The starting design is a 64-residue helical minibinder, modelled against a DUF3037 family protein from Pseudonocardiaceae.

Target sequence: MPHVFEHALVRAVPRPERGEFMNVGAIVYCAPLRYLRCAVEVDRDRLRALDPELDLEVLEDALRSLHQACEGSGPMAQSSVGQRFRWLTAPRSTILQTSPAHTGLTDDPDVDLGRLMSTLVQM

Starting design: DNEIEELIDEIVPYYSYIFGIPEDKVRELLEEMLEENRGKSKEEKIKKLENMLSSLREYKKKRQ

Predicted structure:
């Protein structure tokens, strides 16, 4: 029986007031399997083309923090897997955001993470 | 509970600063976490919040 899972894209948003963004990763959460993982990929040239003034060091630092939260290290170590997913997808106005969470079915959340990365991030 | 409320009040600005999430949303998320743990003792909830605050303070120091 497949499992219900939730997923979101990780977005670089150089100027949140403009609403322009580029996908730089994906997060997959599968509650029945206690699964929470993210993958990130930064294409610096594409990001510079989107906004030459974007501080890539700040963005990459935020991505490291997101990855730590997914792994359950750092300030989110005390939070459940589901709570960490809700923190990661919480609305915010920073240069690193996520898409809304979407629900689907999975037989293998690792496979779905790879699919999201290949189809929506690594174009 | 005064101890839990005091810890939440201290945690909220750290989370908001570190992750860029508005304080009212941070408080909402913390309240959801406490609801998920309603079957746990008051002491367990306080310990969890104290550990969280300690981790947030350490995280902020590394970023300075």

Binder residues Y15, I21, V26, L29 and L30 gather around the target's W87, while binder F19, S55, L56 and Y59 lie against the target's loop residue P75. Salt bridges join binder E32 and E36 to target R86, and binder R63 to target D61. All structures and outcomes here are predictions from a structural model, plausible but untested by experiment. Each step alters the current lead, the best design so far.

## Step 1: L29->Y

Problem: Which word fits the predicted binding after L29->Y, stronger or weaker?

Solution: Weaker. L29, in the binder's second helix, rests on target W87 and makes a backbone hydrogen bond to target Q83. The variant cannot be placed reliably, perhaps because tyrosine's ring is too bulky here.

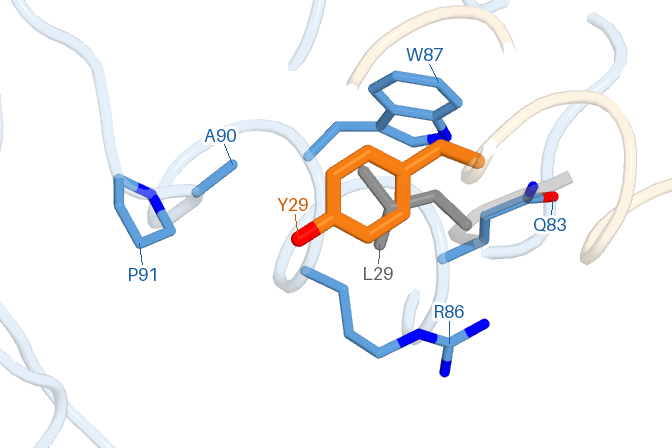
L29->Y near target Q83, R86 and W87, with the old side chain gray, the new one orange and target residues blue. The close-ups each come from a single predicted structure, whose polar contacts are dashed; some don't hold up in repeat predictions, and the text doesn't count them.

## Step 2: F19->L + L29->H

Problem: Does F19->L + L29->H improve, impair or maintain binding?

Solution: It likely impairs binding. Binder F19, in the first helix, touches target P75, and binder L29 covers target W87. No dependable pose emerges. Polar histidine may cover tryptophan less well than leucine does, but the two replacements are not separated here.

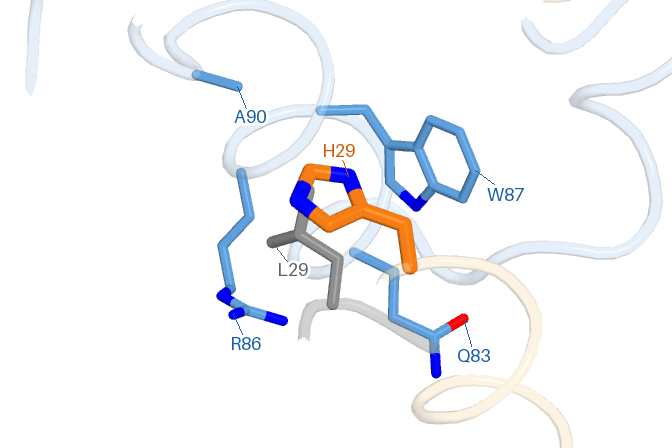
L29->H with target Q83, R86, W87 and A90.

## Step 3: K48->D + S55->P

Problem: With K48->D + S55->P, would the binder hold the target more firmly?

Solution: No, less firmly, the model predicts. In the binder's third helix, K48 hydrogen-bonds to the backbone of target Q78, and S55 meets target P75. The variant's placement is uncertain. Aspartate cannot donate lysine's hydrogen bond and proline tends to disrupt helices, so either could be responsible.

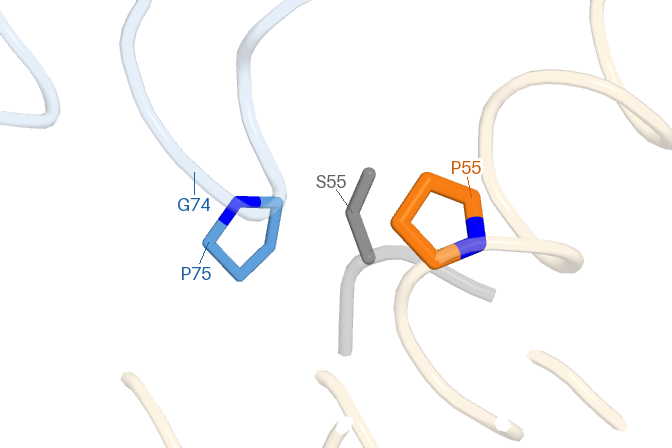
S55->P beside target G74 and P75.

## Step 4: F19->L + E36->D

Problem: Does F19->L + E36->D help or hurt binding?

Solution: Neither, by prediction, so the current lead stays. Binder L19 keeps the backbone hydrogen bond to target R92 but leans on W87 instead of P75, which binder Y15 and I18 now cover. The shorter binder D36 loses glutamate's links to target S80 and R86. The new packing may offset the losses.

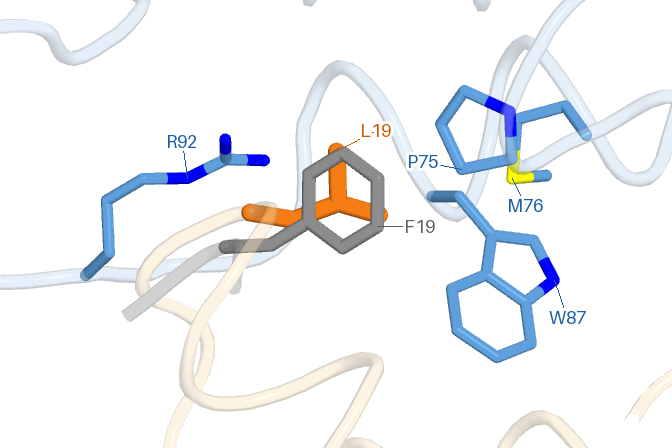
F19->L among target P75, M76, W87 and R92.

## Step 5: L29->V + E32->A

Problem: Imagine the current lead with only L29->V + E32->A changed. How would its affinity compare?

Solution: Predicted affinity is much lower, and no trustworthy pose remains. Valine has less reach toward target W87 than leucine, and alanine cannot make binder E32's salt bridge to target R86. Two neighboring holds on the second helix may weaken together.

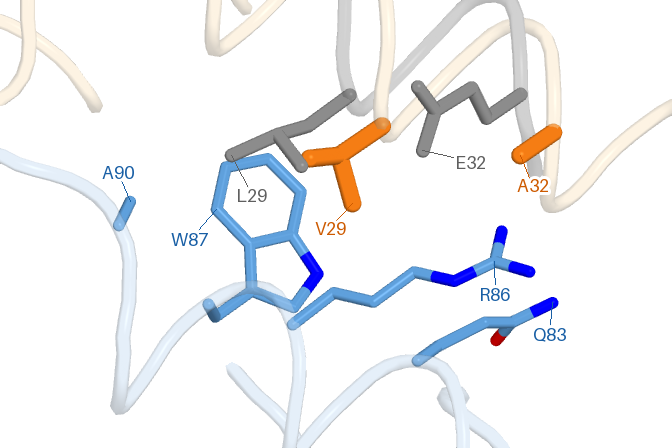
L29->V + E32->A with target Q83, R86, W87 and A90.

## Step 6: M33->T

Problem: Is binding stronger or weaker after M33->T?

Solution: Neither; it is computed to be about equal, and the replacement is not kept. Binder M33 lies against target Q83, whereas threonine hydrogen-bonds to it. Binder G20 gains a backbone hydrogen bond with target S93, but losses include binder E36's salt bridge to target R86. It looks like an even trade.

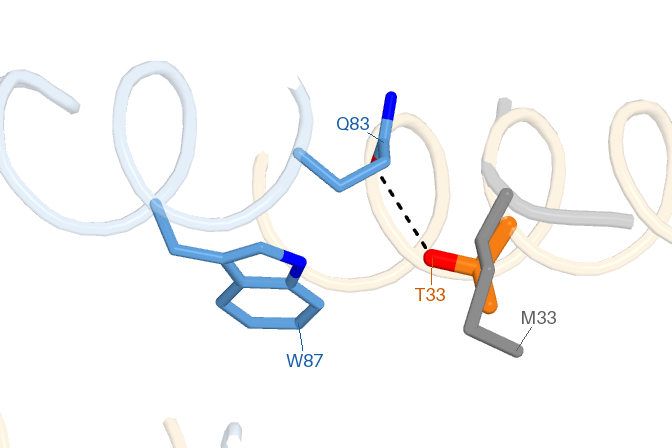
M33->T near target Q83 and W87.

## Step 7: G20->N + R63->D

Problem: Would you expect G20->N + R63->D to improve, impair or maintain binding?

Solution: It likely impairs binding. Binder G20 sits in a loop grazing target R92, S93 and T94, where asparagine may not fit. Aspartate at binder position 63 would turn the salt bridge with target D61 into a meeting of like charges. Without a reliable pose, both explanations are tentative.

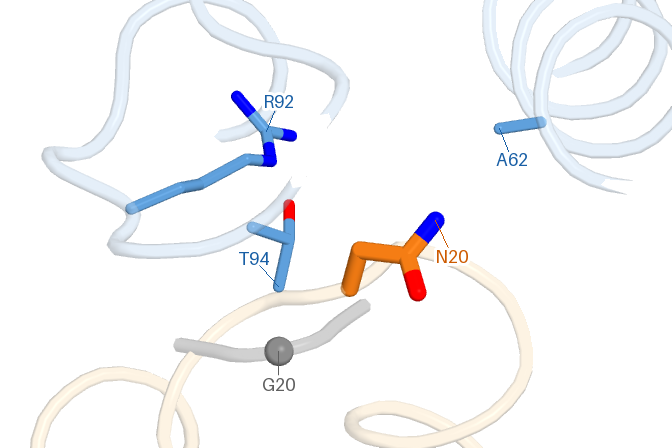
G20->N with target A62, R92 and T94.

## Step 8: I21->W + S55->T

Problem: Would I21->W + S55->T give the binder a firmer hold?

Solution: No, the modelled hold is looser. The binder's loop residue I21 nestles among target W87, A90 and R92, a space tryptophan may overfill. Threonine also adds a branch beside target P75. The variant finds no convincing position, and neither replacement can be singled out.

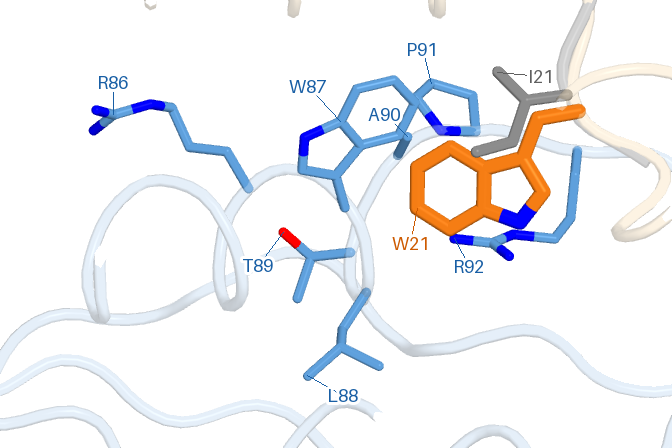
I21->W, with the variant laid onto the earlier design's pose, near target W87, A90 and R92.

## Step 9: M33->F + S55->D

Problem: Does M33->F + S55->D hurt or help binding?

Solution: It helps in the model, and this pair enters the current lead. Binder F33 lays its ring against target Q78 and makes a backbone hydrogen bond to Q83, while binder D55 touches target G74 as well as P75. Binder K48 loses its hydrogen bond to target Q78. Broader coverage of this target loop may explain the gain, though the credit cannot be divided.

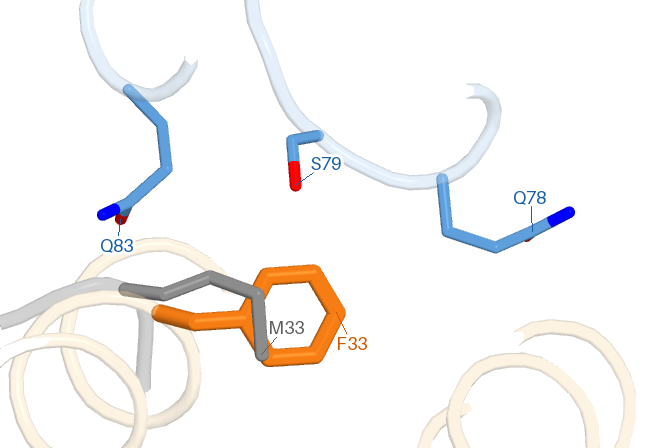
M33->F beside target Q78, S79 and Q83.

## Step 10: E36->M

Problem: Suppose the only change to the current lead is E36->M. What happens to affinity?

Solution: It is predicted to fall sharply. Binder E36 hydrogen-bonds to target S80, and the methionine variant has no settled pose. Aspartate also lost that bond in step 4, alongside another replacement, without an overall penalty. The trouble may therefore be a nonpolar side chain in a polar spot.

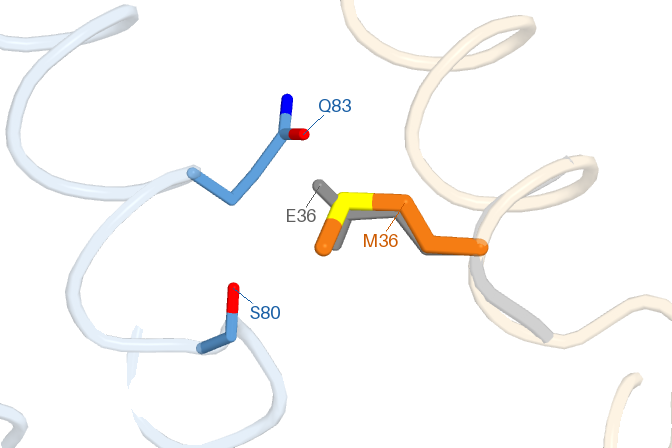
E36->M near target S80 and Q83.

## Step 11: F33->Y + L56->K

Problem: Stronger or weaker: which describes binding with F33->Y + L56->K?

Solution: Far weaker, by prediction. Tyrosine adds a hydroxyl to the ring facing target Q78, and lysine puts a charge where binder L56 meets target P75. Either could disturb the packing, but the model offers no reliable arrangement to tell us which.

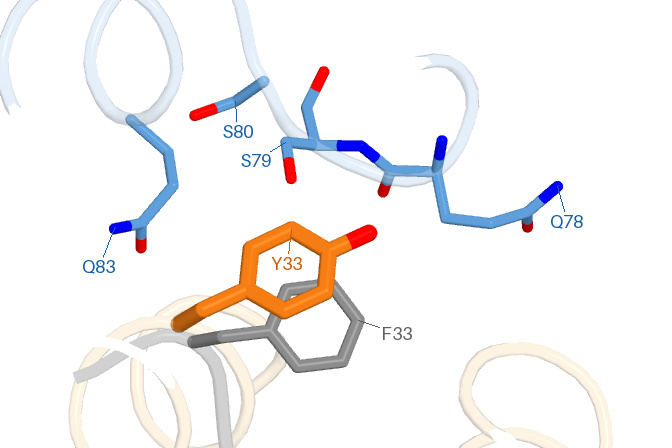
F33->Y, with the variant laid onto the earlier design's pose, near target Q78, S79, S80 and Q83.

## Step 12: E32->A

Problem: Does E32->A alone improve, impair or maintain binding?

Solution: It likely impairs binding. The salt bridge to target R86 disappears, alanine only brushes target Q83, and binder F33 loses its backbone hydrogen bond to that glutamine. This single replacement suggests that an acidic side chain facing the arginine is useful.

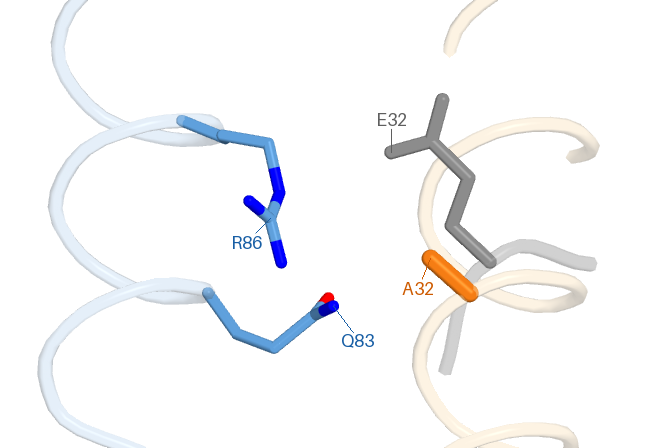
E32->A with target Q83 and R86.

## Step 13: L56->D

Problem: Would the binder grip more firmly with L56->D?

Solution: No, the computed grip is much weaker. Binder L56 rests on target P75, and the aspartate variant cannot be positioned with confidence. Together with lysine in step 11, this suggests that charge of either sign suits the site poorly, although lysine is not tested alone.

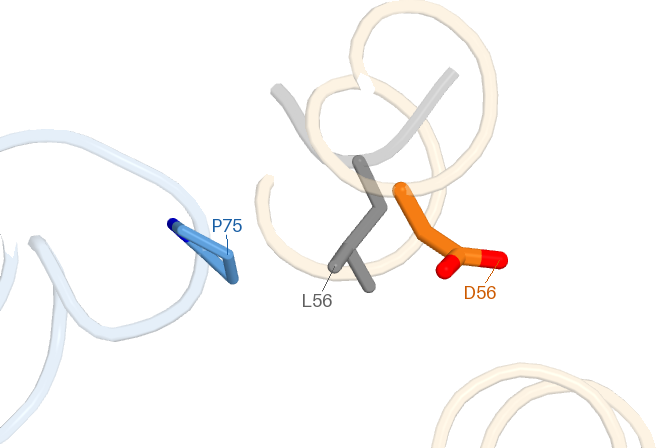
L56->D beside target P75.

## Step 14: D55->I + L56->A

Problem: Is D55->I + L56->A a help or a hindrance to binding?

Solution: A predicted help, and both replacements are carried forward. Binder I55 keeps the contacts with target G74 and P75, now through a nonpolar side chain that plausibly suits them better. Binder A56 makes no lasting target contact, while binder F19 gains packing against target W87. Neither replacement is isolated, but leucine's contact appears dispensable here, which supports charge as the difficulty in step 13.

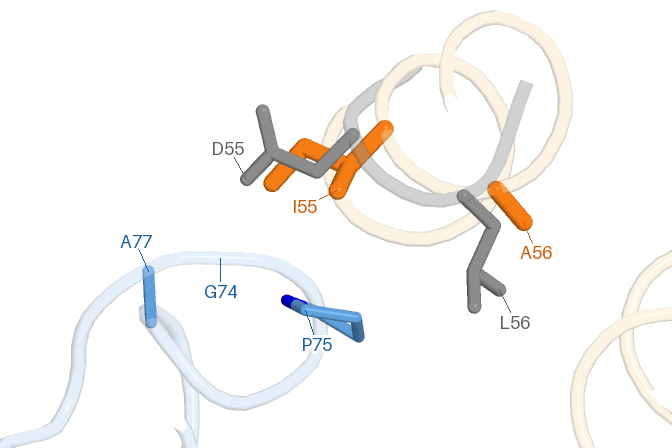
D55->I + L56->A near target G74, P75 and A77.

## Step 15: L29->I + E32->A

Problem: Picture the current lead carrying L29->I + E32->A. How does its affinity compare?

Solution: Expected affinity is far lower. Binder I29 still meets target W87, but lacks leucine's contact with R86 and backbone hydrogen bond to Q83. Binder F19 also leaves target W87. Binder E32 only grazes the target in the current lead, so the altered shape at position 29 may matter, though step 12 warns against dismissing the alanine.

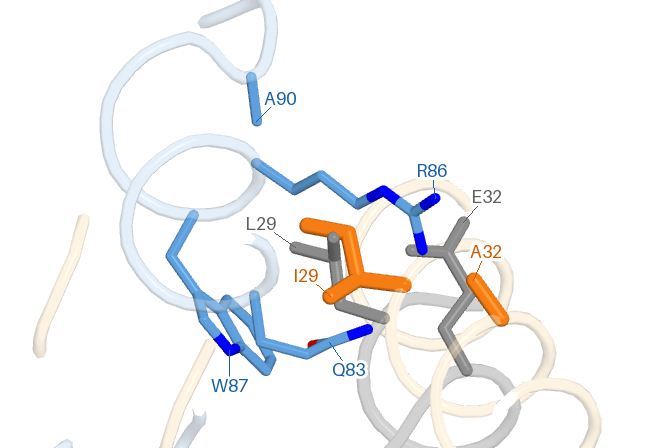
L29->I + E32->A with target Q83, R86, W87 and A90.

## Step 16: Y59->E

Problem: Which word would you pick for binding after Y59->E, stronger or weaker?

Solution: Much stronger in the model, making this the current lead. Binder Y59, in the third helix, hydrogen-bonds to target S65. Glutamate instead forms a salt bridge with target R64, hydrogen-bonds to Q68 and lies against P75. Binder I18 and F19 take up contact with target S65. The gain plausibly comes from matching the arginine's charge while the serine finds other partners.

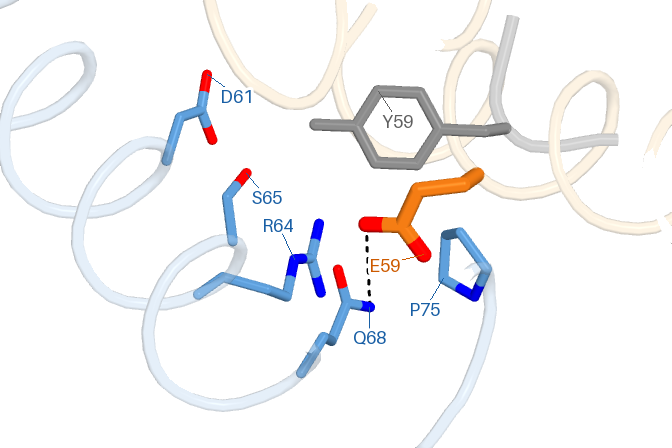
Y59->E among target D61, R64, S65, Q68 and P75.

## Step 17: F33->T

Problem: Will F33->T improve, impair or maintain binding?

Solution: It likely maintains binding, and the current lead keeps phenylalanine. Threonine exchanges the ring's contact with target Q78 for a hydrogen bond to Q83, while binder K48 and N51 gain hydrogen bonds to target Q78. As in step 6, polar contacts seem to compensate for lost packing.

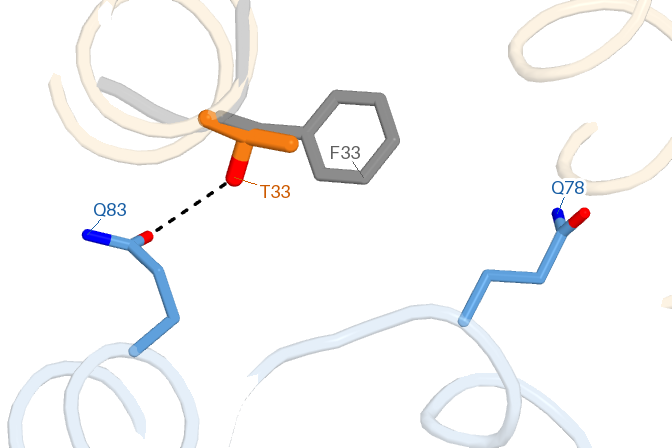
F33->T with target Q78 and Q83.

## The final design

The best design overall comes from step 16. It differs from the start by M33->F + S55->I + L56->A + Y59->E and is predicted to bind far better, in a confidently modelled pose.

Final design: DNEIEELIDEIVPYYSYIFGIPEDKVRELLEEFLEENRGKSKEEKIKKLENMLSIAREEKKKRQ

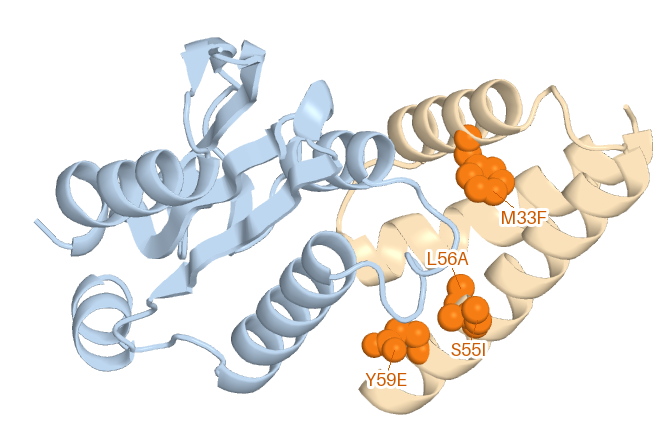
The whole final complex, with the target pale blue, the binder pale orange and side chains that differ from the start as orange spheres.

What does this target want from a binder? The predictions favor nonpolar cover over two spots. Target W87 is surrounded by binder Y15, F19, I21, V26, L29 and L30, and target P75 is covered by binder residues including Y15, I18, F19 and I55. Leucine is the safest choice at binder position 29, since every variant replacing it fares worse, although only tyrosine is tried alone.

Around these patches, the predictions favor binder glutamates: E59 facing target R64 and Q68, E32 facing target R86, and E36 facing target S80. Binder position 33 is more permissive, accepting either a ring against target Q78 or threonine bonded to target Q83. Position 56 can be as small as alanine when paired with I55.

The modelled outcomes argue against methionine at binder position 36, alanine at 32 and charge, particularly aspartate, at 56. Less certainly, because they appear only in pairs of replacements, they also discourage proline in the third helix, larger side chains at loop positions 20 and 21, and aspartate in place of K48 or R63.